How an antibody Fv meets a helical, highly charged surface on a bacterial DUF3418 protein

The residue that stands out at this site is a glutamate on one of the target's helices, because much of the antibody's heavy chain gathers around it. The target is a DUF3418 domain-containing protein from bacteria, and the binder is an antibody Fv made of VH and VL. Everything said here about structures and binding is computed by a structural model; it is plausible, but no experiment has tested it.

Target: RLEKYSGNPARDAAREADIQELEQMWQEKTDGLVKQGLPVSDDLAAFRWMIEELRVSLFAQELKTPYPVSVKRLLKVWDILNKM

Starting design: VH: EVKLHQSGAELVNPGASVKISCKAPGYNIVLYRLEWVKQRPGHGLEWIGEIYVKKGVTNYNEKFKDKATFTADTSSNTAYMQLSSLTSDDSAVYYCAKSTYLYWGQGTTVTVSS VL: DIELTQSPSSMYASLGERVTITCKASQDVGEKLNWFQQKPGKSPKTLIYHADTLKDGVPSRFSGSGSGQDYSLIISSLEFEDMGIYYCLQLEQYPYTFGGGTKLELK

Folding the sequences together gives this model.
């Protein structure tokens, strides 16, 4: 994972907390599936990768992501995953 | 719908401490960030800070770092905010809120008497 | 700290009127801005999060827009139950900060 210090620690701290919460949402859902003996879907596994793309977008702006990513975008994808 | 339930109103003496609880039936609030907010008439709304129990992280507004202490009890799925060395300026309604969607508790009124 | 300036501080409007409330941030908040309503004696109720996303259960007459430093809450057709105080809140950086509120009263 790429971490890069910026000149705005208060923003970086809030952004890191956003990412950590998305990771926790993903982890809680996958742990529940594993405990039930159910598979982790391809779409759910892809969500984990989208969190890493978000980290790159927020902390390493010199690196372009393949798609636009944001907390808002990931939450929309998450809502779809929870309705399946 | 997530519903946050806070402990009841408190009437306390100056210099004392008070501990406000926040929980949500059916939702494990200690796995996620929880915000604490103060509201006084004439002073608007102030963010006290947030706790992320699962990650062991707290973020306090500098204004409140010597006033508020966040804790949680994972066995009861309950978050707490303790307010210490109470003065009349601490008389307010206090809210807990879920940070992502900002679901709000019903509020806890703290009144510091003379 | 990011300062949020709401306009107007108070207003009167008629039933059925389109109402617009603005929130200007002292710096870019990246659309991490929520709107909530508070009625007298009640706890806050979130209406809009991430600038333009309507919270489930909130009437569709509410909408949000904006980016960067400039954000708006819009009520397309005012209803009696919309009386109250409206606040914006930024979540882009610590400390999280609130707007001063807009008191909306019916004529």
């Amino acid at each position: 994972r790429l971490e890069k210090y910026s000149g705005n620690p208060a923003r970086d701290a809030a952004r890191e907390a956003d990412i950590q919460e998305l990771e926790q949402m993903w982890q809680e859902k996958t742990d529940g599936l594993v405990k039930q003996g159910l598979p982790v879907s391809d779409d759910l596994a892809a969500f984990r990768w989208m969190i890493e793309e978000l980290r790159v977008s927020l902390f390493a702006q010199e690196l372009k992501t393949p798609y636009p990513v944001s907390v808002k975008r990931l939450l929309k994808v998450w809502d779809i995953l929870n309705k399946m | 719908e997530v519903k946050l339930h806070q402990s009841g109103a408190e009437l306390v003496n100056p210099g004392a401490s008070v501990k406000i609880s926040c929980k949500a039936p059916g939702y494990n609030i200690v796995l996620y960030r929880l915000e604490w907010v103060k509201q006084r008439p004439g002073h608007g709304l102030e963010w006290i800070g947030e706790i992320y129990v699962k990650k062991g992280v707290t973020n306090y507004n500098e204004k409140f770092k010597d006033k508020a202490t966040f804790t949680a009890d994972t066995s009861s799925n309950t978050a707490y905010m303790q307010l210490s060395s109470l003065t009349s300026d601490d008389s307010a309604v206090y809210y807990c809120a879920k940070s992502t969607y900002l679901y709000w508790g019903q509020g806890t009124t703290v009144t510091v008497s003379s | 700290d990011i300062e949020l300036t709401q306009s107007p501080s108070s207003m009167y409007a008629s039933l059925g009127e389109r109402v617009t409330i603005t929130c200007k941030a002292s710096q870019d908040v990246g659309e991490k801005l929520n709107w909530f309503q508070q009625k007298p004696g009640k706890s806050p109720k979130t209406l809009i999060y991430h600038a333009d996303t309507l919270k489930d259960g909130v009437p569709s007459r509410f909408s949000g827009s904006g980016s960067g430093q400039d954000y708006s809450l819009i009520i397309s057709s005012l209803e009696f139950e919309d009386m109250g105080i409206y606040y914006c809140l930024q979540l882009e950086q610590y400390p999280y900060t609130f707007g001063g509120g807009t008191k909306l009263e019916l004529k």

Residues are numbered sequentially along each chain as shown. Binder residues are always labelled VH or VL; the others belong to the target.

The glutamate is E21. In the starting design, VH R33 in CDR-H1 forms salt bridges with E21 and its neighbour D18, and its backbone hydrogen-bonds to E21. VH Y32 lies across E21, Q24, M25 and E28, while VH Y52 in CDR-H2 hydrogen-bonds to the backbone of Q20 and E21. VL covers a different patch, rich in positive charge and small alanines. There VL E92 pairs with R11 and R15, VL E31 and VL D52 pair with K72, and VL Y94 rests on A13 and A14.

The first variant combines VH S99->E in CDR-H3 with VL L91->W in CDR-L3. It underperforms the starting design in silico by a wide margin, so the starting design remains the best design so far. VH S99 only grazes E21, and VL L91 only grazes A14. No trustworthy placement emerges for the variant, so its new contacts can't be read. A likely contributor is charge: a glutamate at VH 99 would bring a second negative group towards E21.

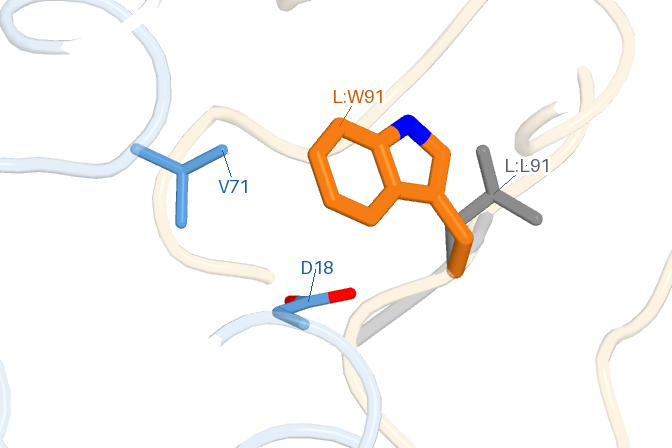
Close-up of VL L91->W laid onto the earlier design's pose, with the old side chain in gray, the new one in orange and target residues D18 and V71 in blue. Dashes in these pictures mark polar contacts in a single prediction; the text goes by what most predictions agree on, which may be fewer bonds.

The next variant changes two CDR-H1 residues, VH L31->H and VH R33->L. It is predicted to impair binding severely, and the starting design stays in place. VH L31 packs against E28, while VH R33 holds D18 and E21 through its charge. The variant's binding mode is too uncertain to describe, but leucine cannot form a salt bridge, which probably matters beside two acids. The share owed to histidine at VH 31 can't be separated.

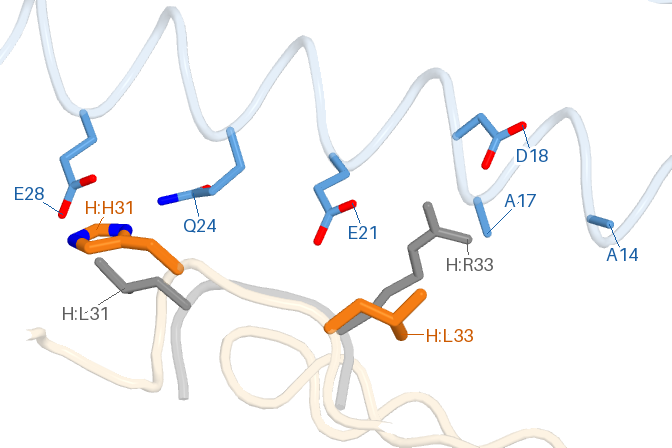
Close-up of VH R33->L and VH L31->H laid onto the earlier design's pose, with target residues A14, A17, D18, E21, Q24 and E28.

Two neighbours in CDR-H3 change together in the following variant: VH T100->V and VH Y101->G. By the score it is level with the starting design, which is kept. VH T100 hydrogen-bonds to E21 and packs on L75, and VH Y101 lightly touches L75 and D79. Neither replacement keeps a lasting contact. Since the score hardly moves, the original contacts probably contribute little here.

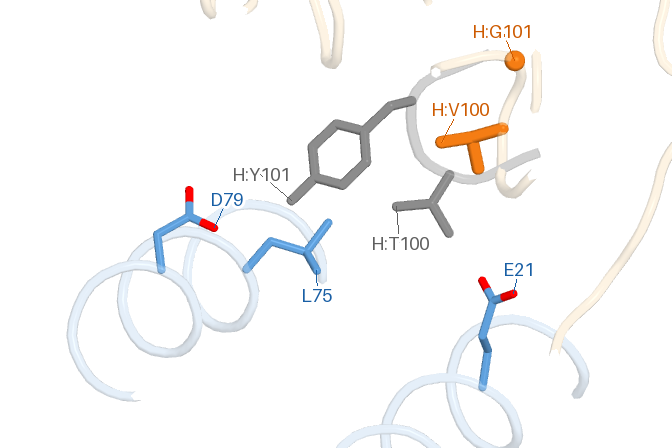
Close-up of VH T100->V and VH Y101->G, with target residues E21, L75 and D79.

Another CDR-H1 pair follows, VH L31->G and VH R33->H. This variant is far inferior by the score, and the starting design is retained. Glycine has no side chain to rest on E28, and histidine replaces the arginine that pairs with D18 and E21. The prediction gives no reliable arrangement for either. Histidine carries a full positive charge much less dependably than arginine, which may weaken its hold on the acids.

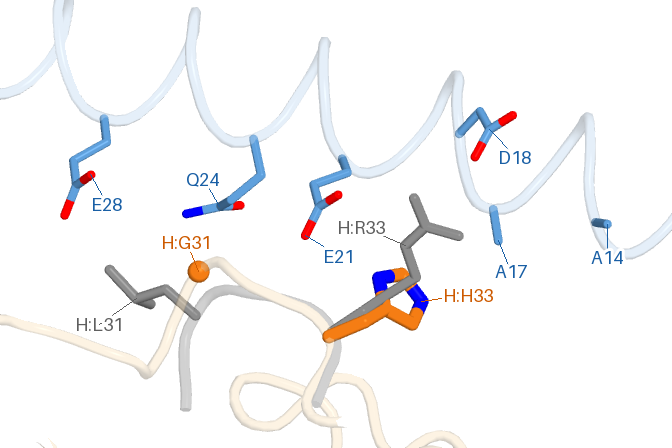
Close-up of VH R33->H and VH L31->G laid onto the earlier design's pose, with target residues A14, A17, D18, E21, Q24 and E28.

Next, two tyrosines are replaced at once, VH Y32->Q in CDR-H1 and VH Y52->S in CDR-H2. Predicted binding is essentially unchanged, so nothing is carried forward. The contacts would suggest otherwise: VH Q32 merely brushes Q24, VH S52 has no stable partner, and the backbone hydrogen bond from VH R33 to E21 disappears. These losses don't explain the level result.

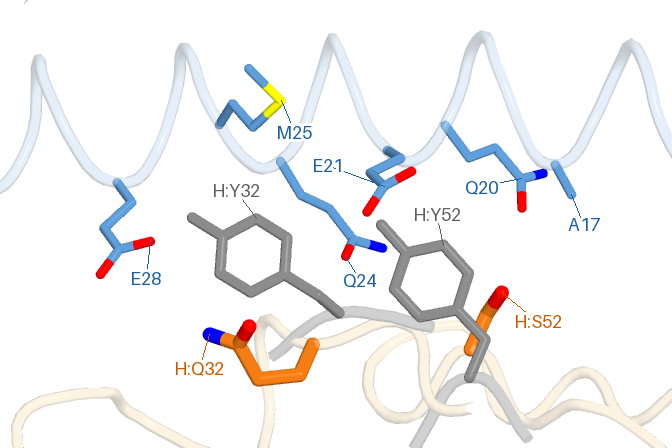
Close-up of VH Y32->Q and VH Y52->S, with target residues A17, Q20, E21, Q24, M25 and E28.

The variant with VH Y32->R and VH R33->K keeps positive charge in CDR-H1 but moves it around. It underperforms the starting design in silico, which therefore stays the reference. VH R32 gains a salt bridge with E21 but gives up the broad packing of the tyrosine. VH K33 only skims A17, D18 and E21, where arginine made firm salt bridges. VH Y52 picks up Q24 but loses its hydrogen bond to the backbone of E21. Presumably the new charge pair doesn't make up for the weakened one.

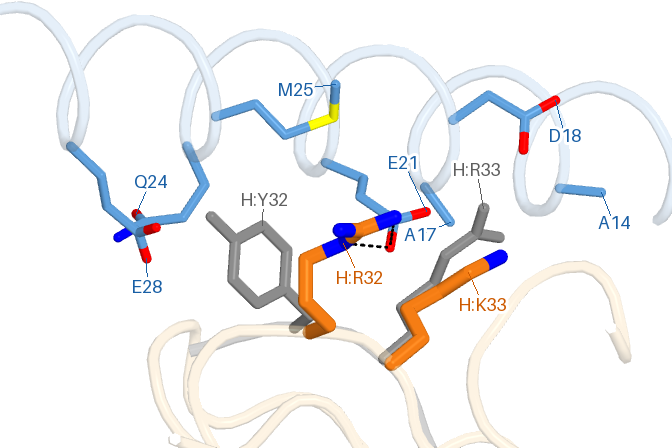
Close-up of VH Y32->R and VH R33->K, with target residues A14, A17, D18, E21, Q24, M25 and E28.

One mutation in each chain comes next: VH L31->A in CDR-H1 and VL H50->L in CDR-L2. This variant outperforms the starting design in silico and becomes the best design so far, with both mutations carried forward. VH A31 packs on Q24 instead of E28, and VL L50 still packs on K72. Leucine is greasier than histidine and cannot bring positive charge near the lysine, which may help. The gain belongs to the pair, since neither mutation is tested alone.

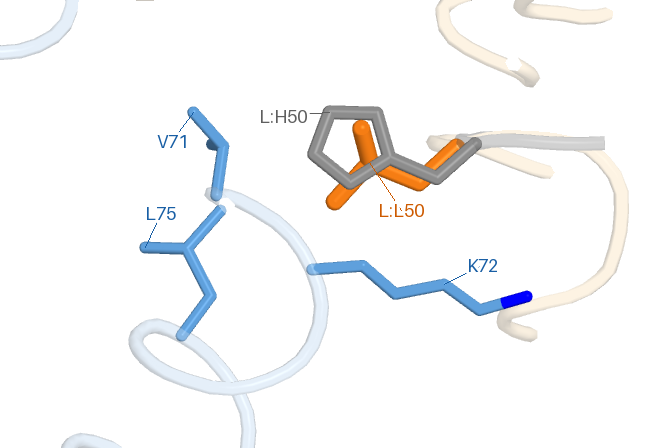
Close-up of VL H50->L, with target residues V71, K72 and L75.

On this new background, VH K54->N in CDR-H2 is joined by VL Q93->A in CDR-L3. The variant is inferior by the score, so the best design so far is unchanged. VH N54 gains a hydrogen bond to Q24, which the lysine only grazed. VL A93 still packs on R11 but loses the glutamine's hydrogen bond to N8 and its contact with A10, and VH A31 lets go of Q24. Alanine is short and nonpolar, so it cannot replace the glutamine's polar contact, a plausible part of the cost.

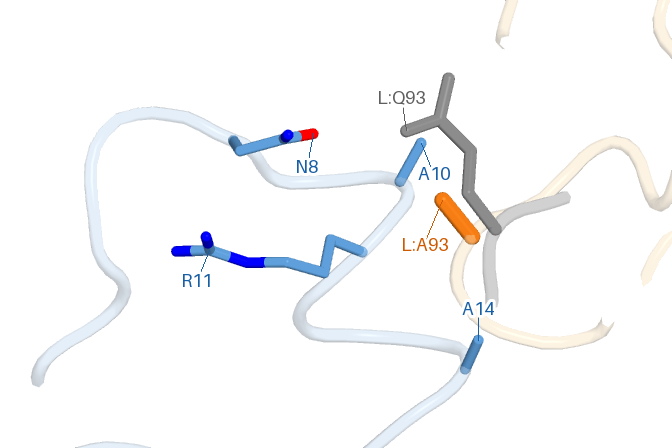
Close-up of VL Q93->A, with target residues N8, A10, R11 and A14.

Two light-chain changes come together in the next variant, VL E31->D in CDR-L1 and VL L50->F in CDR-L2. Its predicted binding matches that of the best design so far, which is not replaced. The shorter aspartate loses the salt bridge between VL E31 and K72. Phenylalanine, being larger, reaches V71 and L75 as well as K72. One change may offset the other, though the pairing leaves that unproven.

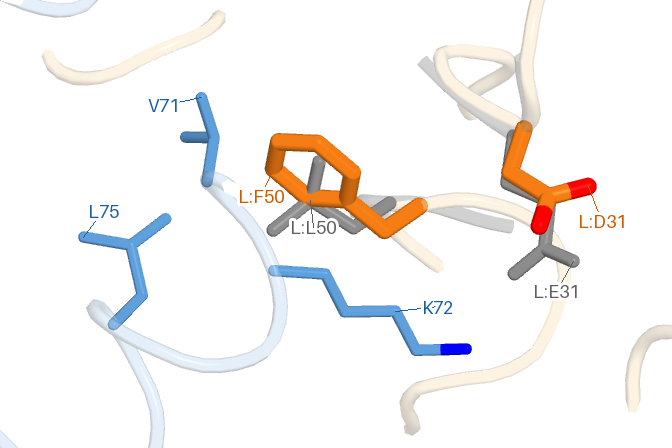
Close-up of VL L50->F and VL E31->D, with target residues V71, K72 and L75.

A further variant restores leucine in CDR-H1 with VH A31->L and adds VH K54->R in CDR-H2. It is predicted to impair binding, and alanine remains at VH 31. VH L31 touches both Q24 and E28, and VH R54 now packs on Q24. In exchange, VH Y32 loses its packing on those same two residues. The added bulk seems to bring no net benefit, although the two mutations can't be judged separately.

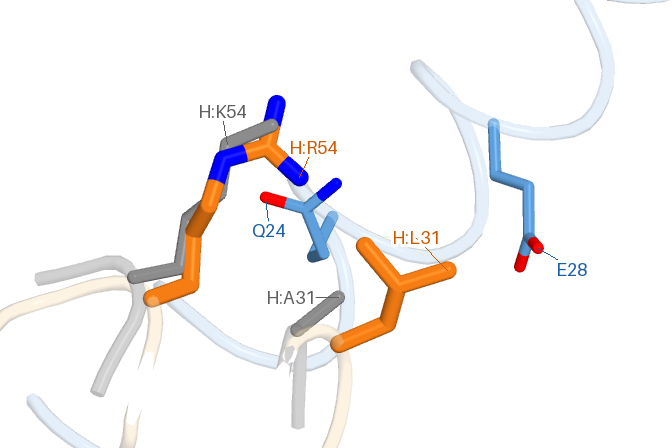
Close-up of VH A31->L and VH K54->R, with target residues Q24 and E28.

The next variant puts VH R33->L in CDR-H1 alongside VH S99->N in CDR-H3. It falls far behind the best design so far by the score, and neither mutation is kept. VH R33 pairs with D18 and E21, whereas VH S99 barely reaches E21. The variant's pose can't be trusted, so no replacement contacts are known. The missing positive charge at VH 33 is the likeliest problem, though VH S99->N may add to it.

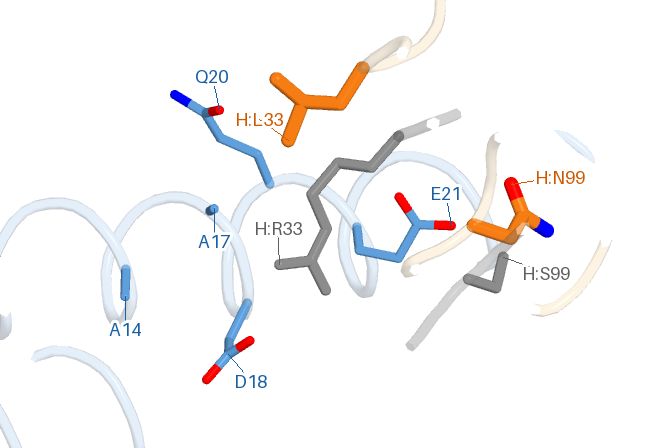
Close-up of VH R33->L and VH S99->N, with target residues A14, A17, D18, Q20 and E21.

Opposite ends of the interface are altered by VH Y32->D in CDR-H1 and VL E92->M in CDR-L3. The variant is predicted to bind much more weakly, and the best design so far holds its place. VH Y32 packs on E21, Q24, M25 and E28 and hydrogen-bonds to E28; VL E92 packs on R11 and forms a salt bridge with R15. Neither new side chain can be placed with confidence. Both changes look unfavorable for charge, as aspartate would face E21 and E28 while methionine cannot pair with R15.

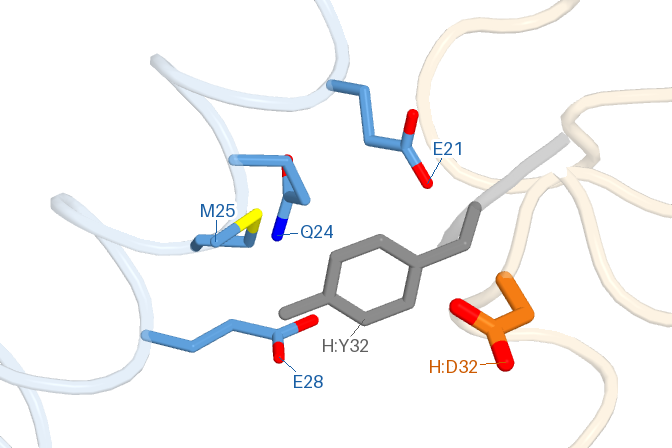
Close-up of VH Y32->D, with target residues E21, Q24, M25 and E28.

VH R33->H in CDR-H1 is then paired with VL Q93->Y in CDR-L3. In silico this variant underperforms badly, leaving the best design so far as it was. The arginine's salt bridges to D18 and E21 are at stake, as are VL Q93's hydrogen bond to N8 and its packing on A10 and R11. No dependable pose shows what replaces them. Histidine's less certain charge may again be part of the trouble, but the bulkier tyrosine could contribute too.

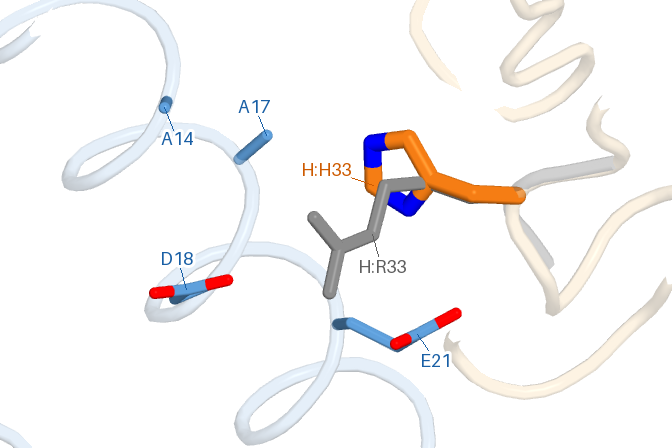
Close-up of VH R33->H laid onto the earlier design's pose, with target residues A14, A17, D18 and E21.

Adjacent CDR-L3 residues change in the variant with VL Q93->H and VL Y94->W. It is far inferior by the score and is not adopted. VL W94 keeps the backbone hydrogen bond with A10 and the packing on A13 and A14, and even adds A17. VL H93, however, keeps only R11. Across the interface, VH A31 loses Q24, and VH Y32 loses both E21 and Q24. The larger tryptophan may disturb how the two chains sit together, but the local contacts alone don't account for so large a drop.

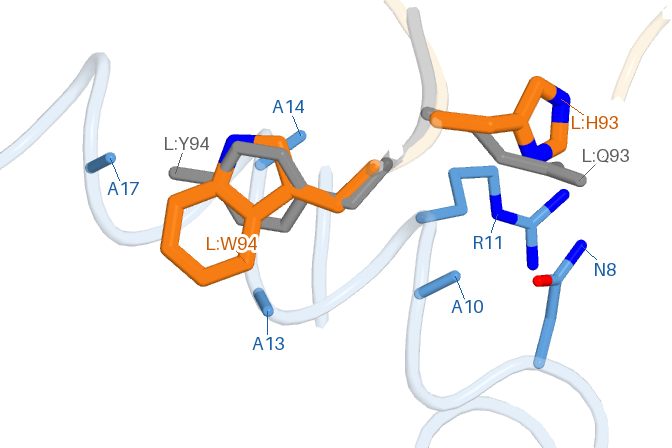
Close-up of VL Y94->W and VL Q93->H, with target residues N8, A10, R11, A13, A14 and A17.

In the next variant, VL D52->Y in CDR-L2 accompanies VL Y94->F in CDR-L3. Binding is predicted to suffer greatly, and the best design so far is retained. VL D52 forms a salt bridge with K72, and VL Y94 packs on A13 and A14 while its backbone bonds with that of A10. The new contacts are unresolved. Tyrosine lacks aspartate's negative charge, which plausibly costs the pairing with K72; the effect of removing the hydroxyl at VL 94 remains unclear.

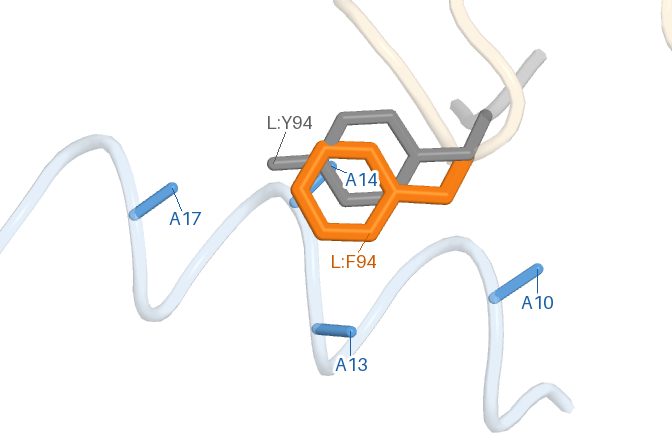
Close-up of VL Y94->F, with target residues A10, A13, A14 and A17.

VH R33->P in CDR-H1 and VL E92->Q in CDR-L3 make up the following variant. It too underperforms in silico by a large margin, and both original residues stay. Each mutation removes a charge with an opposite partner: VH R33 pairs with D18 and E21, VL E92 with R15. The variant yields no credible pose, but losing both charges at once offers a reasonable explanation.

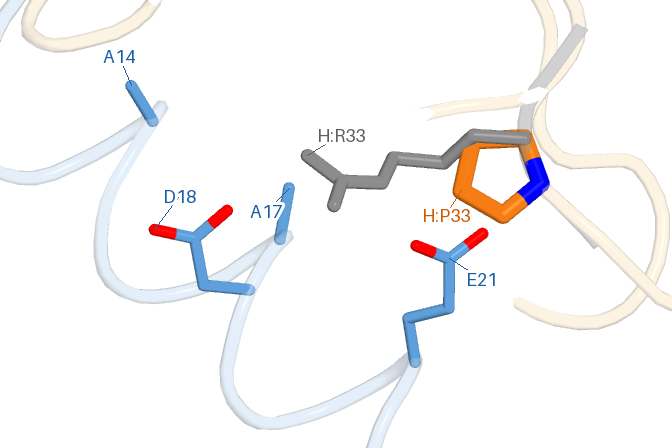
Close-up of VH R33->P laid onto the earlier design's pose, with target residues A14, A17, D18 and E21.

Two aromatic replacements in VH come next, VH Y52->F in CDR-H2 and VH T100->F in CDR-H3. The variant is superior by the score and becomes the best design so far, so both phenylalanines are carried forward. VH F52 gives up the hydrogen bonds to the backbone of Q20 and E21 but packs on Q24 as well as those two residues. VH F100 packs on D18, E21, V71 and L75, where threonine had no lasting contact in the preceding best design. The larger nonpolar surface probably helps, particularly near V71 and L75. VL Y49 also gains a hydrogen bond to D79, and the two mutations share the credit.

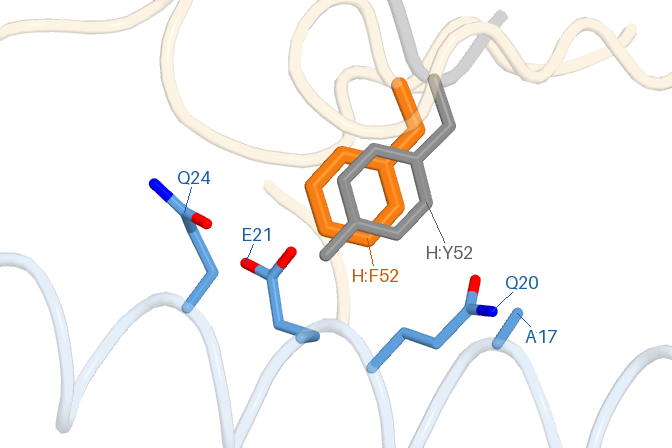
Close-up of VH Y52->F, with target residues A17, Q20, E21 and Q24.

On that background, VL K32->V in CDR-L1 is combined with VL Y49->L, a framework residue. The variant is predicted to impair binding severely, so neither mutation is accepted. VL V32 loses the salt bridge with D18, although it also removes a positive charge close to R15. VL L49 loses both its packing on L75 and the hydrogen bond to D79. New backbone hydrogen bonds from VL L91 and VL E92 to R15 don't rescue the score. Two nonpolar side chains cannot replace those polar links, which is probably why the variant fares poorly.

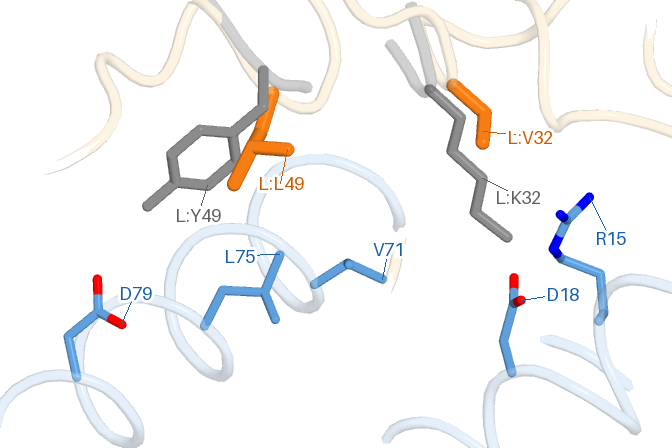
Close-up of VL K32->V and VL Y49->L, with target residues R15, D18, V71, L75 and D79.

The overall best is therefore the design carrying VH L31->A, VH Y52->F, VH T100->F and VL H50->L. It is far superior to the starting design by the score, although its predicted interface earns only moderate confidence.

Final design: VH: EVKLHQSGAELVNPGASVKISCKAPGYNIVAYRLEWVKQRPGHGLEWIGEIFVKKGVTNYNEKFKDKATFTADTSSNTAYMQLSSLTSDDSAVYYCAKSFYLYWGQGTTVTVSS VL: DIELTQSPSSMYASLGERVTITCKASQDVGEKLNWFQQKPGKSPKTLIYLADTLKDGVPSRFSGSGSGQDYSLIISSLEFEDMGIYYCLQLEQYPYTFGGGTKLELK

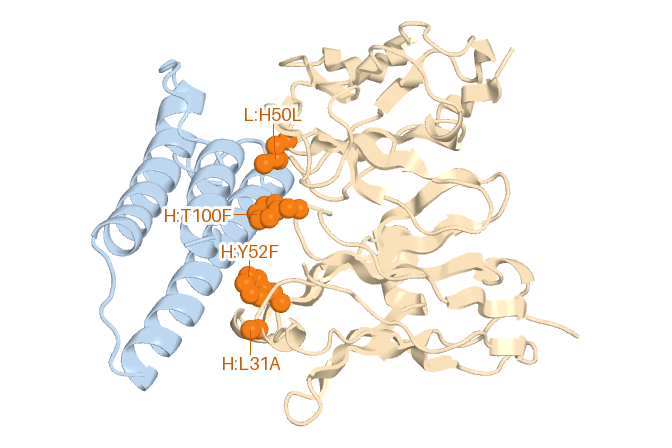
The whole final complex, with the target in pale blue, the binder in pale orange and the side chains that differ from the start as orange spheres.

What this target wants, as far as the predictions go, is a binder whose charges mirror its own. On the VH side, the predictions favor arginine at VH 33, facing D18 and E21. Leucine, histidine and proline there all accompany large losses and lysine a smaller one, though always with a second mutation. VH 32 suits a broad, uncharged side chain such as tyrosine; glutamine is tolerated in its one pairing, while aspartate beside E21 and E28 looks risky. A small alanine at VH 31 and phenylalanines at VH 52 and VH 100 belong to the favored combinations, with the aromatic at VH 100 covering V71 and L75.

On the VL side, the predictions favor keeping acids at VL 92 and VL 52 for R15 and K72, and VL K32 for D18. VL Y49 is worth keeping for L75 and D79, and a nonpolar side chain at VL 50 fits over V71 and K72. VL Q93 and VL Y94 are best left alone, since every variant that changes either one scores worse. Above all, avoid losing charges that have opposite partners or adding negative charge near E21. These lessons rest mostly on paired mutations, so they are better used as starting hypotheses than as rules.